# Substitutions in an antibody Fv against a Mesorhizobium DUF982 protein

The starting design is an antibody Fv modelled on a DUF982 domain-containing protein from an unclassified *Mesorhizobium*.

Target, possibly a single domain of the protein: MPITVVLNGETEEIGRVADAMDFLQRWPVDRRGPLYRTALKACGAAIAAQMSEEEAIAAFAGFARLTRVVVANDAFGVPANPEQFHKPLEK

Starting Fv: VH: EVQLVESGGGLVQPGGSLRLSCAASGFTFSSYDMNWVRQAPGKGLEWVGFIDTEAYGSTTEYSTSVKGRFTISRDNSKNTLYLQMNSLRAEDTAVYYCARATPYQYFDFWGQGTLVTVSS VL: DIQMTQSPSSLSASVGDRVTITCRASSSINVNHWYQQKPGKAPKLLIYDTSTLESGVPSRFSGSGSGTDYTLTISSLQPEDFATYYCQQSFLWPLTFGQGTKLEIK

Binder residues are marked HC (heavy chain) or LC (light chain), numbered sequentially along each chain; unmarked residues are the target's. All structures, and all judgments that binding rises, falls or holds, are computed rather than measured.

The Fv sits on a helix running from Pro34 to Lys41. HC Asp33 forms a salt bridge with Lys41, and HC Asp52 with both Arg37 and Lys41. CDR-H3 lies against Pro34, Leu35, Thr38 and Leu66. LC Trp93 covers Gly33, Pro34 and Arg37, while other LC residues reach Arg31, Leu66 and Thr67. Each trial is compared with the incumbent, the best design so far.

## Trial 1: HC Tyr32→Leu + HC Tyr106→Asn

This pair is predicted to be harmless, and the incumbent stays. HC Tyr32 only grazes Lys87, and neither HC Tyr106 nor the replacements hold a steady contact. The pose shifts, but both rings appear dispensable.

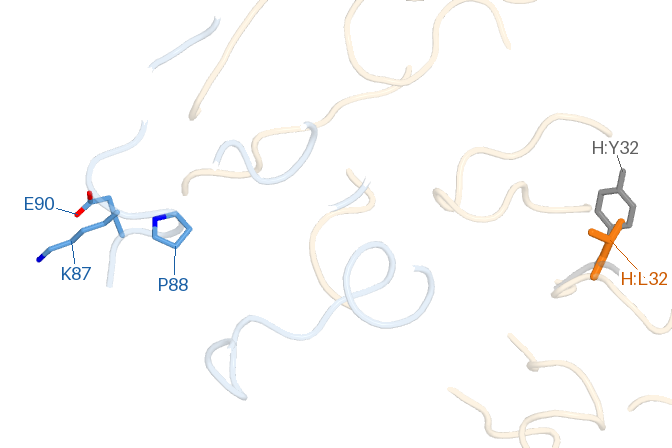
HC Tyr32→Leu near Lys87, Pro88 and Glu90, with the old side chain gray, the new one orange and target residues blue. Throughout, dashed lines are the polar contacts of just the one model drawn; the text counts only contacts that most of the models share.

## Trial 2: HC Phe50→Asn + LC Phe91→Tyr

These substitutions are predicted to stabilize the complex and are carried forward. In a shifted pose, HC Asn50 hydrogen-bonds to Arg37, where the phenylalanine merely packed. LC Phe91 brushed Arg31, Gly33 and Pro34, whereas the tyrosine hydrogen-bonds to Arg31. Both offer an arginine a polar partner, although their contributions cannot be separated.

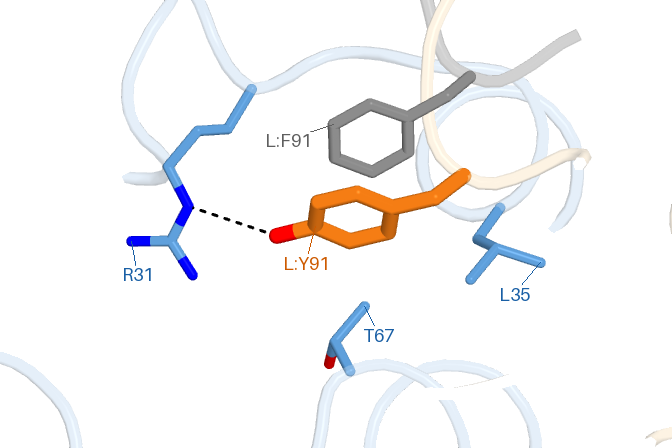
LC Phe91→Tyr with Arg31, Leu35 and Thr67.

## Trial 3: HC Tyr56→Phe + LC Val31→Phe

By the model, this variant is more likely to bind, and it becomes the incumbent. In CDR-H2, HC Phe56 keeps the tyrosine's packing on Lys41 but leaves Phe85. In CDR-L1, LC Phe31 spans Leu35 and Leu66, where valine reached only Leu66. LC Tyr91 also settles against Leu35 and Thr67, and LC Asn30 hydrogen-bonds to the Leu66 backbone. Fuller coverage of the leucines is a plausible explanation, though either substitution could be responsible.

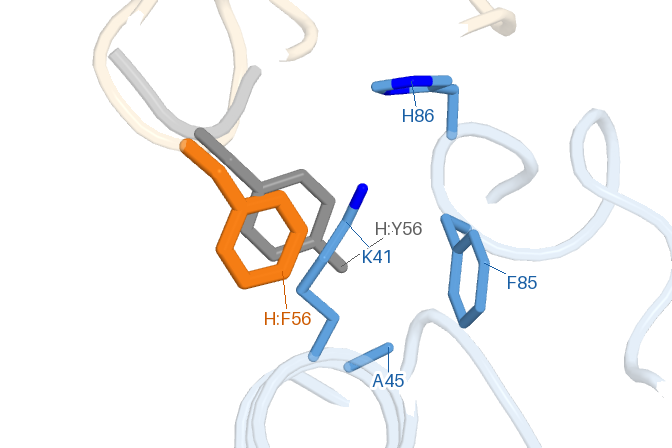
HC Tyr56→Phe with Lys41, Ala45, Phe85 and His86.

## Trial 4: HC Asp33→Arg

The arginine is predicted to destabilize the complex severely and is dropped. This CDR-H1 aspartate pairs with Arg37 and Lys41 in the incumbent; its replacement hydrogen-bonds to Thr38 instead. The pose shifts, and HC Asn50 and HC Asp52 lose their hold on Arg37. Positive charge beside these basic residues probably costs more than new contacts from HC Phe56 and HC Glu61 can repay.

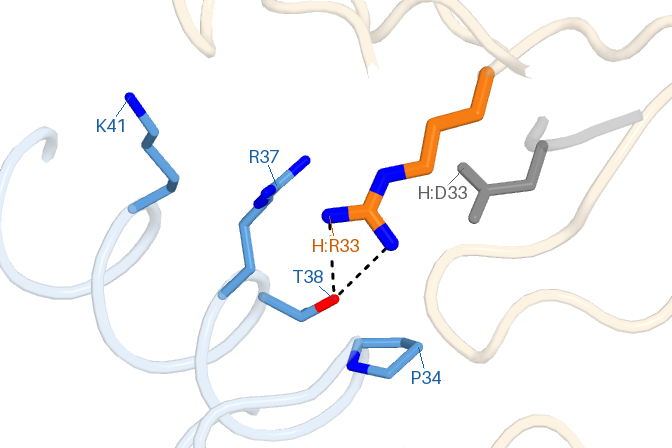
HC Asp33→Arg with Pro34, Arg37, Thr38 and Lys41.

## Trial 5: LC Glu54→Gln

Removing this charge is predicted to be harmless, leaving the incumbent in place. Neither side chain at this CDR-L2 position engages the target steadily. LC Tyr91 loses its packing on Thr67 at no apparent cost.

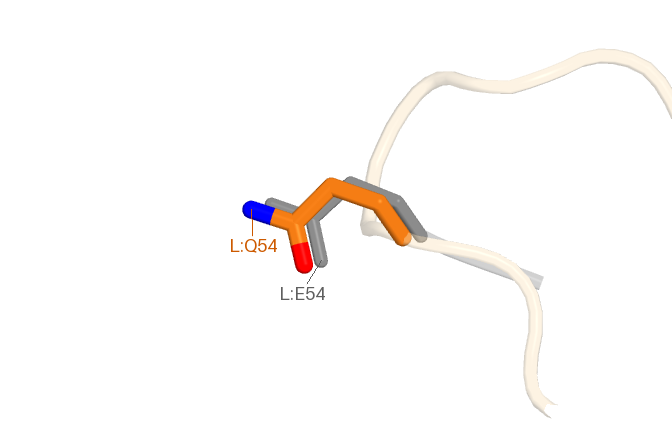
LC Glu54→Gln, with no target residue close enough to draw.

## Trial 6: HC Asp108→Ile

The isoleucine is predicted to be helpful and joins the incumbent. Neither residue makes a steady target contact, so the contacts do not explain the gain. An effect on the shape of CDR-H3 is conceivable, but speculative.

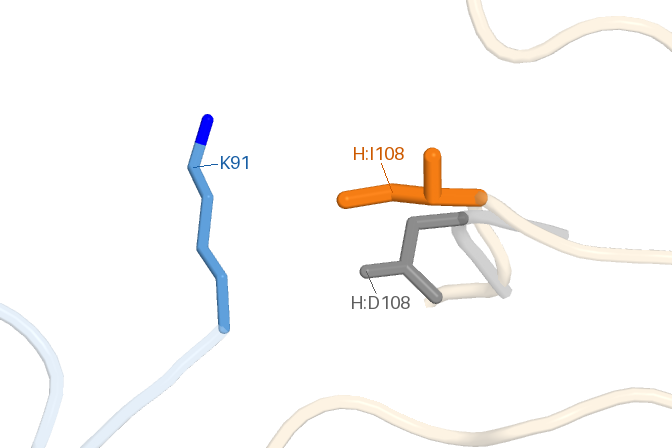
HC Asp108→Ile near Lys91, with the old binder laid onto the new pose.

## Trial 7: HC Asn50→Phe + LC Ser90→Tyr

This combination is less likely to bind, by the model, and is set aside. HC Phe50 trades the hydrogen bond to Arg37 for packing, and HC Asp52 stops packing on Arg37 and Lys41. LC Tyr90 lies against Leu35, where serine only skimmed Pro34, but LC Phe31 loses Leu35. Despite new LC contacts with Leu66 and Arg68, the lost hydrogen bond or crowding at Leu35 may tip the balance.

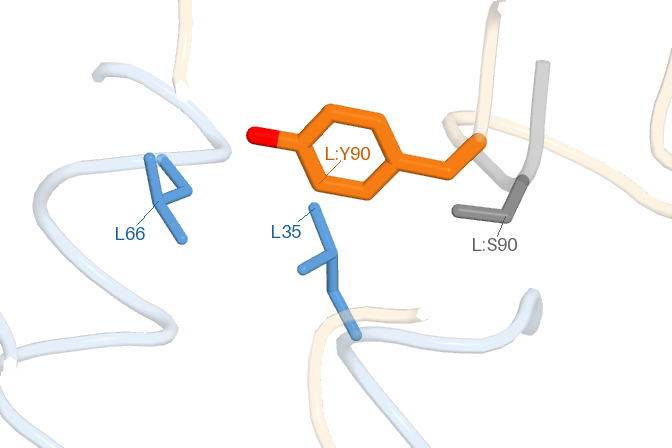
LC Ser90→Tyr with Leu35 and Leu66.

## Trial 8: LC Leu92→Phe

The prediction is that this change is harmless; the incumbent stands. The leucine packs on Arg31, whereas the ring only brushes Pro34. HC Pro103 and HC Tyr104 also stop packing on Thr38, suggesting some slack in these contacts.

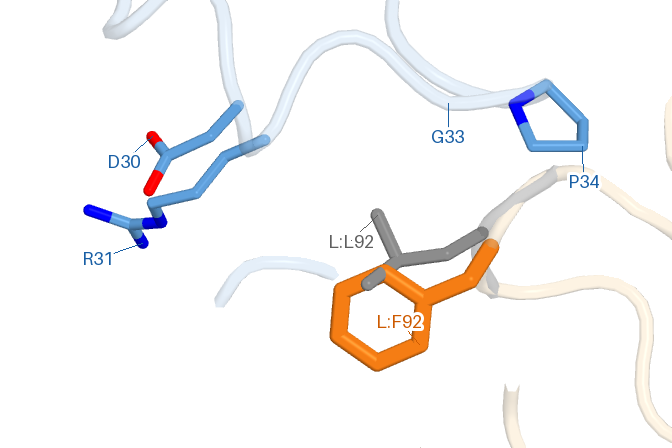
LC Leu92→Phe with Asp30, Arg31, Gly33 and Pro34.

## Trial 9: LC Trp93→Tyr

Tyrosine here is predicted to destabilize the complex, so tryptophan stays. The smaller ring still covers Gly33, Pro34 and Arg37. However, Arg37 loses its contacts with HC Asp33, HC Asn50 and HC Asp52 while gaining a salt bridge to HC Glu61. The broad indole may hold the arginine where that polar cluster can reach it.

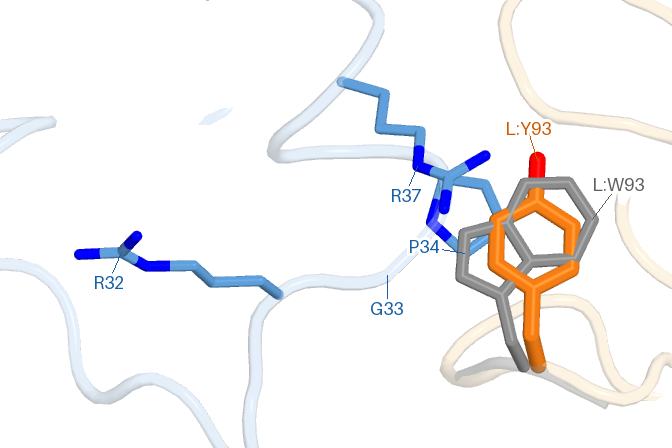
LC Trp93→Tyr with Arg32, Gly33, Pro34 and Arg37.

## Trial 10: LC Leu92→Ile

This substitution is predicted to be harmful and is not kept. Isoleucine gives up the packing on Arg31 and only grazes Gly33 and Pro34. Phenylalanine lost Arg31 without penalty, so that loss alone is no explanation. Perhaps a β-branched side chain fits this part of CDR-L3 poorly.

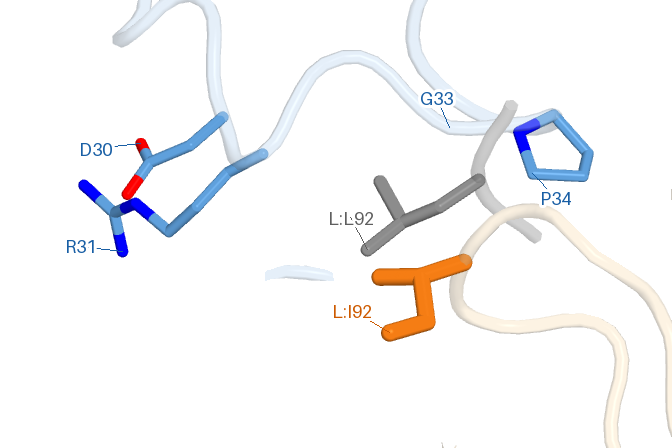
LC Leu92→Ile with Asp30, Arg31, Gly33 and Pro34.

## Trial 11: HC Tyr32→Leu + HC Thr53→Val

By the model, this variant is about as likely to bind as the incumbent, which remains. HC Leu32 brushes Glu90 as the tyrosine did, and HC Val53 loses the threonine's faint contact with Lys41. The salt bridge from HC Asp33 to Lys41 also goes, apparently without harm.

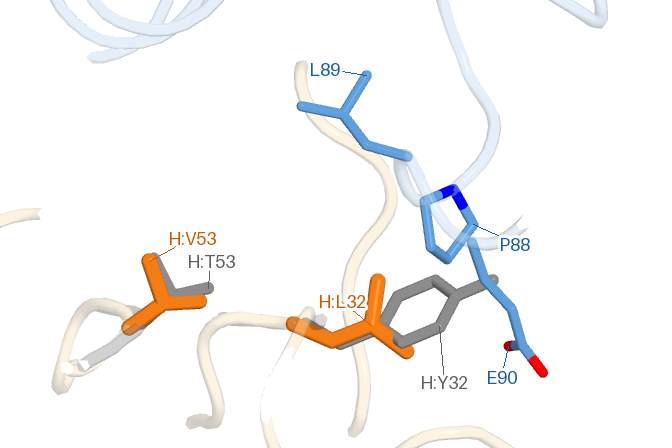
HC Tyr32→Leu + HC Thr53→Val near Pro88, Leu89 and Glu90, with the old binder laid onto the new pose.

## Trial 12: HC Asn50→Phe + LC Tyr91→Phe

Restoring both original phenylalanines is predicted to destabilize the complex, and neither is retained. HC Phe50 makes no steady contact, and LC Phe91 slips from packing on Leu35 to grazing it, Gly33 and Pro34. Arg37 gains a hydrogen bond from HC Thr59 but loses the one from HC Asn50 and its salt bridge to HC Asp33. This agrees with trial 2, again without isolating either position.

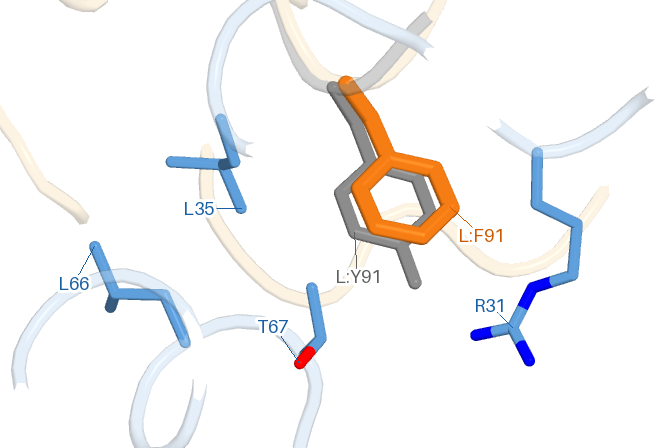
LC Tyr91→Phe with Arg31, Leu35, Leu66 and Thr67.

## Trial 13: LC Tyr91→Gly

Glycine is predicted to be very harmful and is discarded. The packing on Leu35 disappears, leaving faint contacts with Gly33 and Pro34, and HC Tyr104 comes off Thr38. Removing the ring probably leaves a gap and loosens CDR-L3.

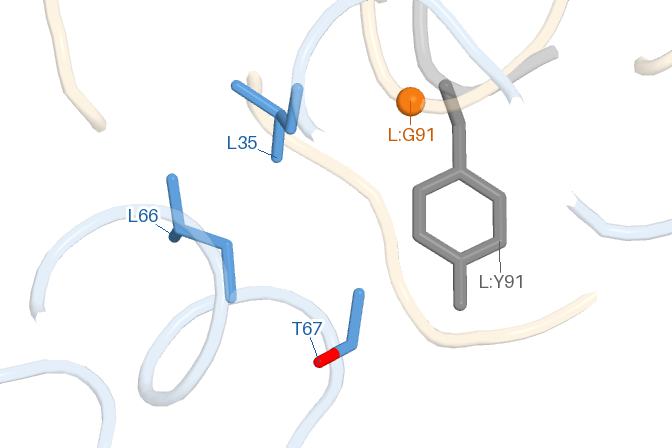
LC Tyr91→Gly with Leu35, Leu66 and Thr67.

## Trial 14: LC Phe31→Val + LC Tyr91→Phe

The model makes this design less likely to bind, so the incumbent holds. LC Val31 keeps Leu35 but loses Leu66, while LC Phe91 packs on Leu35 as the tyrosine does. Reduced leucine coverage is the visible difference, though the missing hydroxyl may also matter.

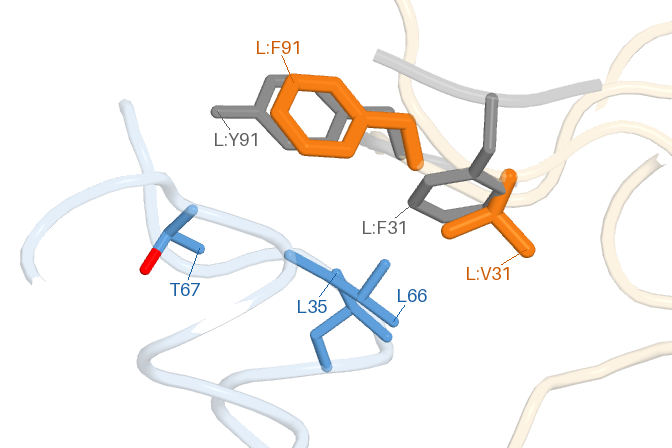
LC Tyr91→Phe + LC Phe31→Val with Leu35, Leu66 and Thr67.

## Trial 15: HC Pro103→Ser + LC Ser90→His

Together these are predicted to be harmless, and the incumbent is unchanged. HC Ser103 keeps the backbone hydrogen bond to Thr38 but not the proline's packing. LC His90 reaches Leu35 and Leu66, which serine did not, and HC Tyr104 gains Ala59 and Gly62. Meanwhile LC Phe31 loses Leu35, HC Asp33 loses Lys41, and LC Asn30 switches from Leu66 to Arg68. Gains and losses seem to cancel.

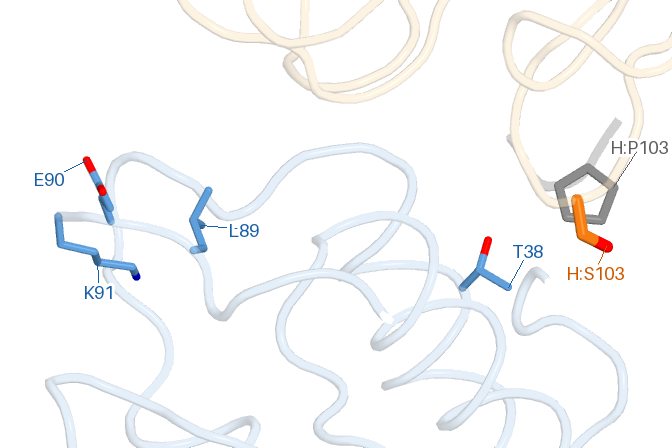
HC Pro103→Ser with Thr38, Leu89, Glu90 and Lys91.

## The final design

The best design comes from trial 6 and carries HC Phe50→Asn + HC Tyr56→Phe + HC Asp108→Ile + LC Val31→Phe + LC Phe91→Tyr. By the model it is far more likely to bind than the starting Fv, although the predicted interface is only moderately confident.

Final Fv: VH: EVQLVESGGGLVQPGGSLRLSCAASGFTFSSYDMNWVRQAPGKGLEWVGNIDTEAFGSTTEYSTSVKGRFTISRDNSKNTLYLQMNSLRAEDTAVYYCARATPYQYFIFWGQGTLVTVSS VL: DIQMTQSPSSLSASVGDRVTITCRASSSINFNHWYQQKPGKAPKLLIYDTSTLESGVPSRFSGSGSGTDYTLTISSLQPEDFATYYCQQSYLWPLTFGQGTKLEIK

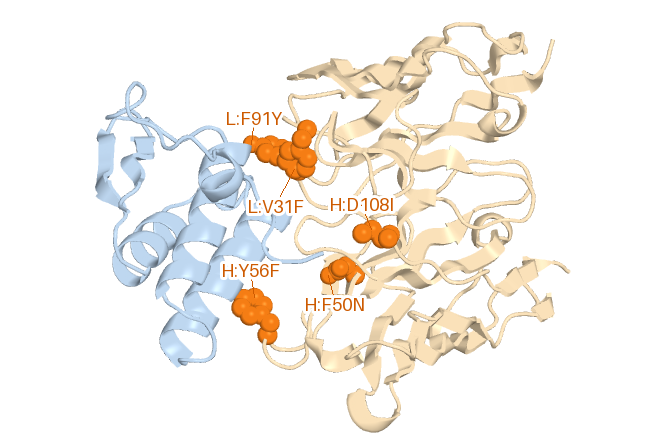
The final complex, with the target pale blue, the binder pale orange and side chains that differ from the start as orange spheres.

## What this target wants from a binder

Around Arg37 and Lys41, the predictions favor acidic and polar partners: HC Asp33, HC Asp52 and probably HC Asn50. Aromatic rings flank them, with HC Phe56 on Arg37, Leu40 and Lys41, and LC Trp93 on Gly33, Pro34 and Arg37.

At Leu35 and Leu66, they favor aromatic cover from LC Tyr91 and probably LC Phe31, alongside HC Tyr104 on Leu35. The hydrogen bond to Thr38 comes from the backbone at HC 103, so it survives with serine. Isoleucine is preferred to aspartate at HC 108, for reasons the contacts leave open.

The predictions argue most strongly against positive charge at HC 33 and glycine at LC 91. They also disfavor tyrosine at LC 93 and isoleucine at LC 92, while the peripheral HC 32 and LC 54 tolerate the changes tried.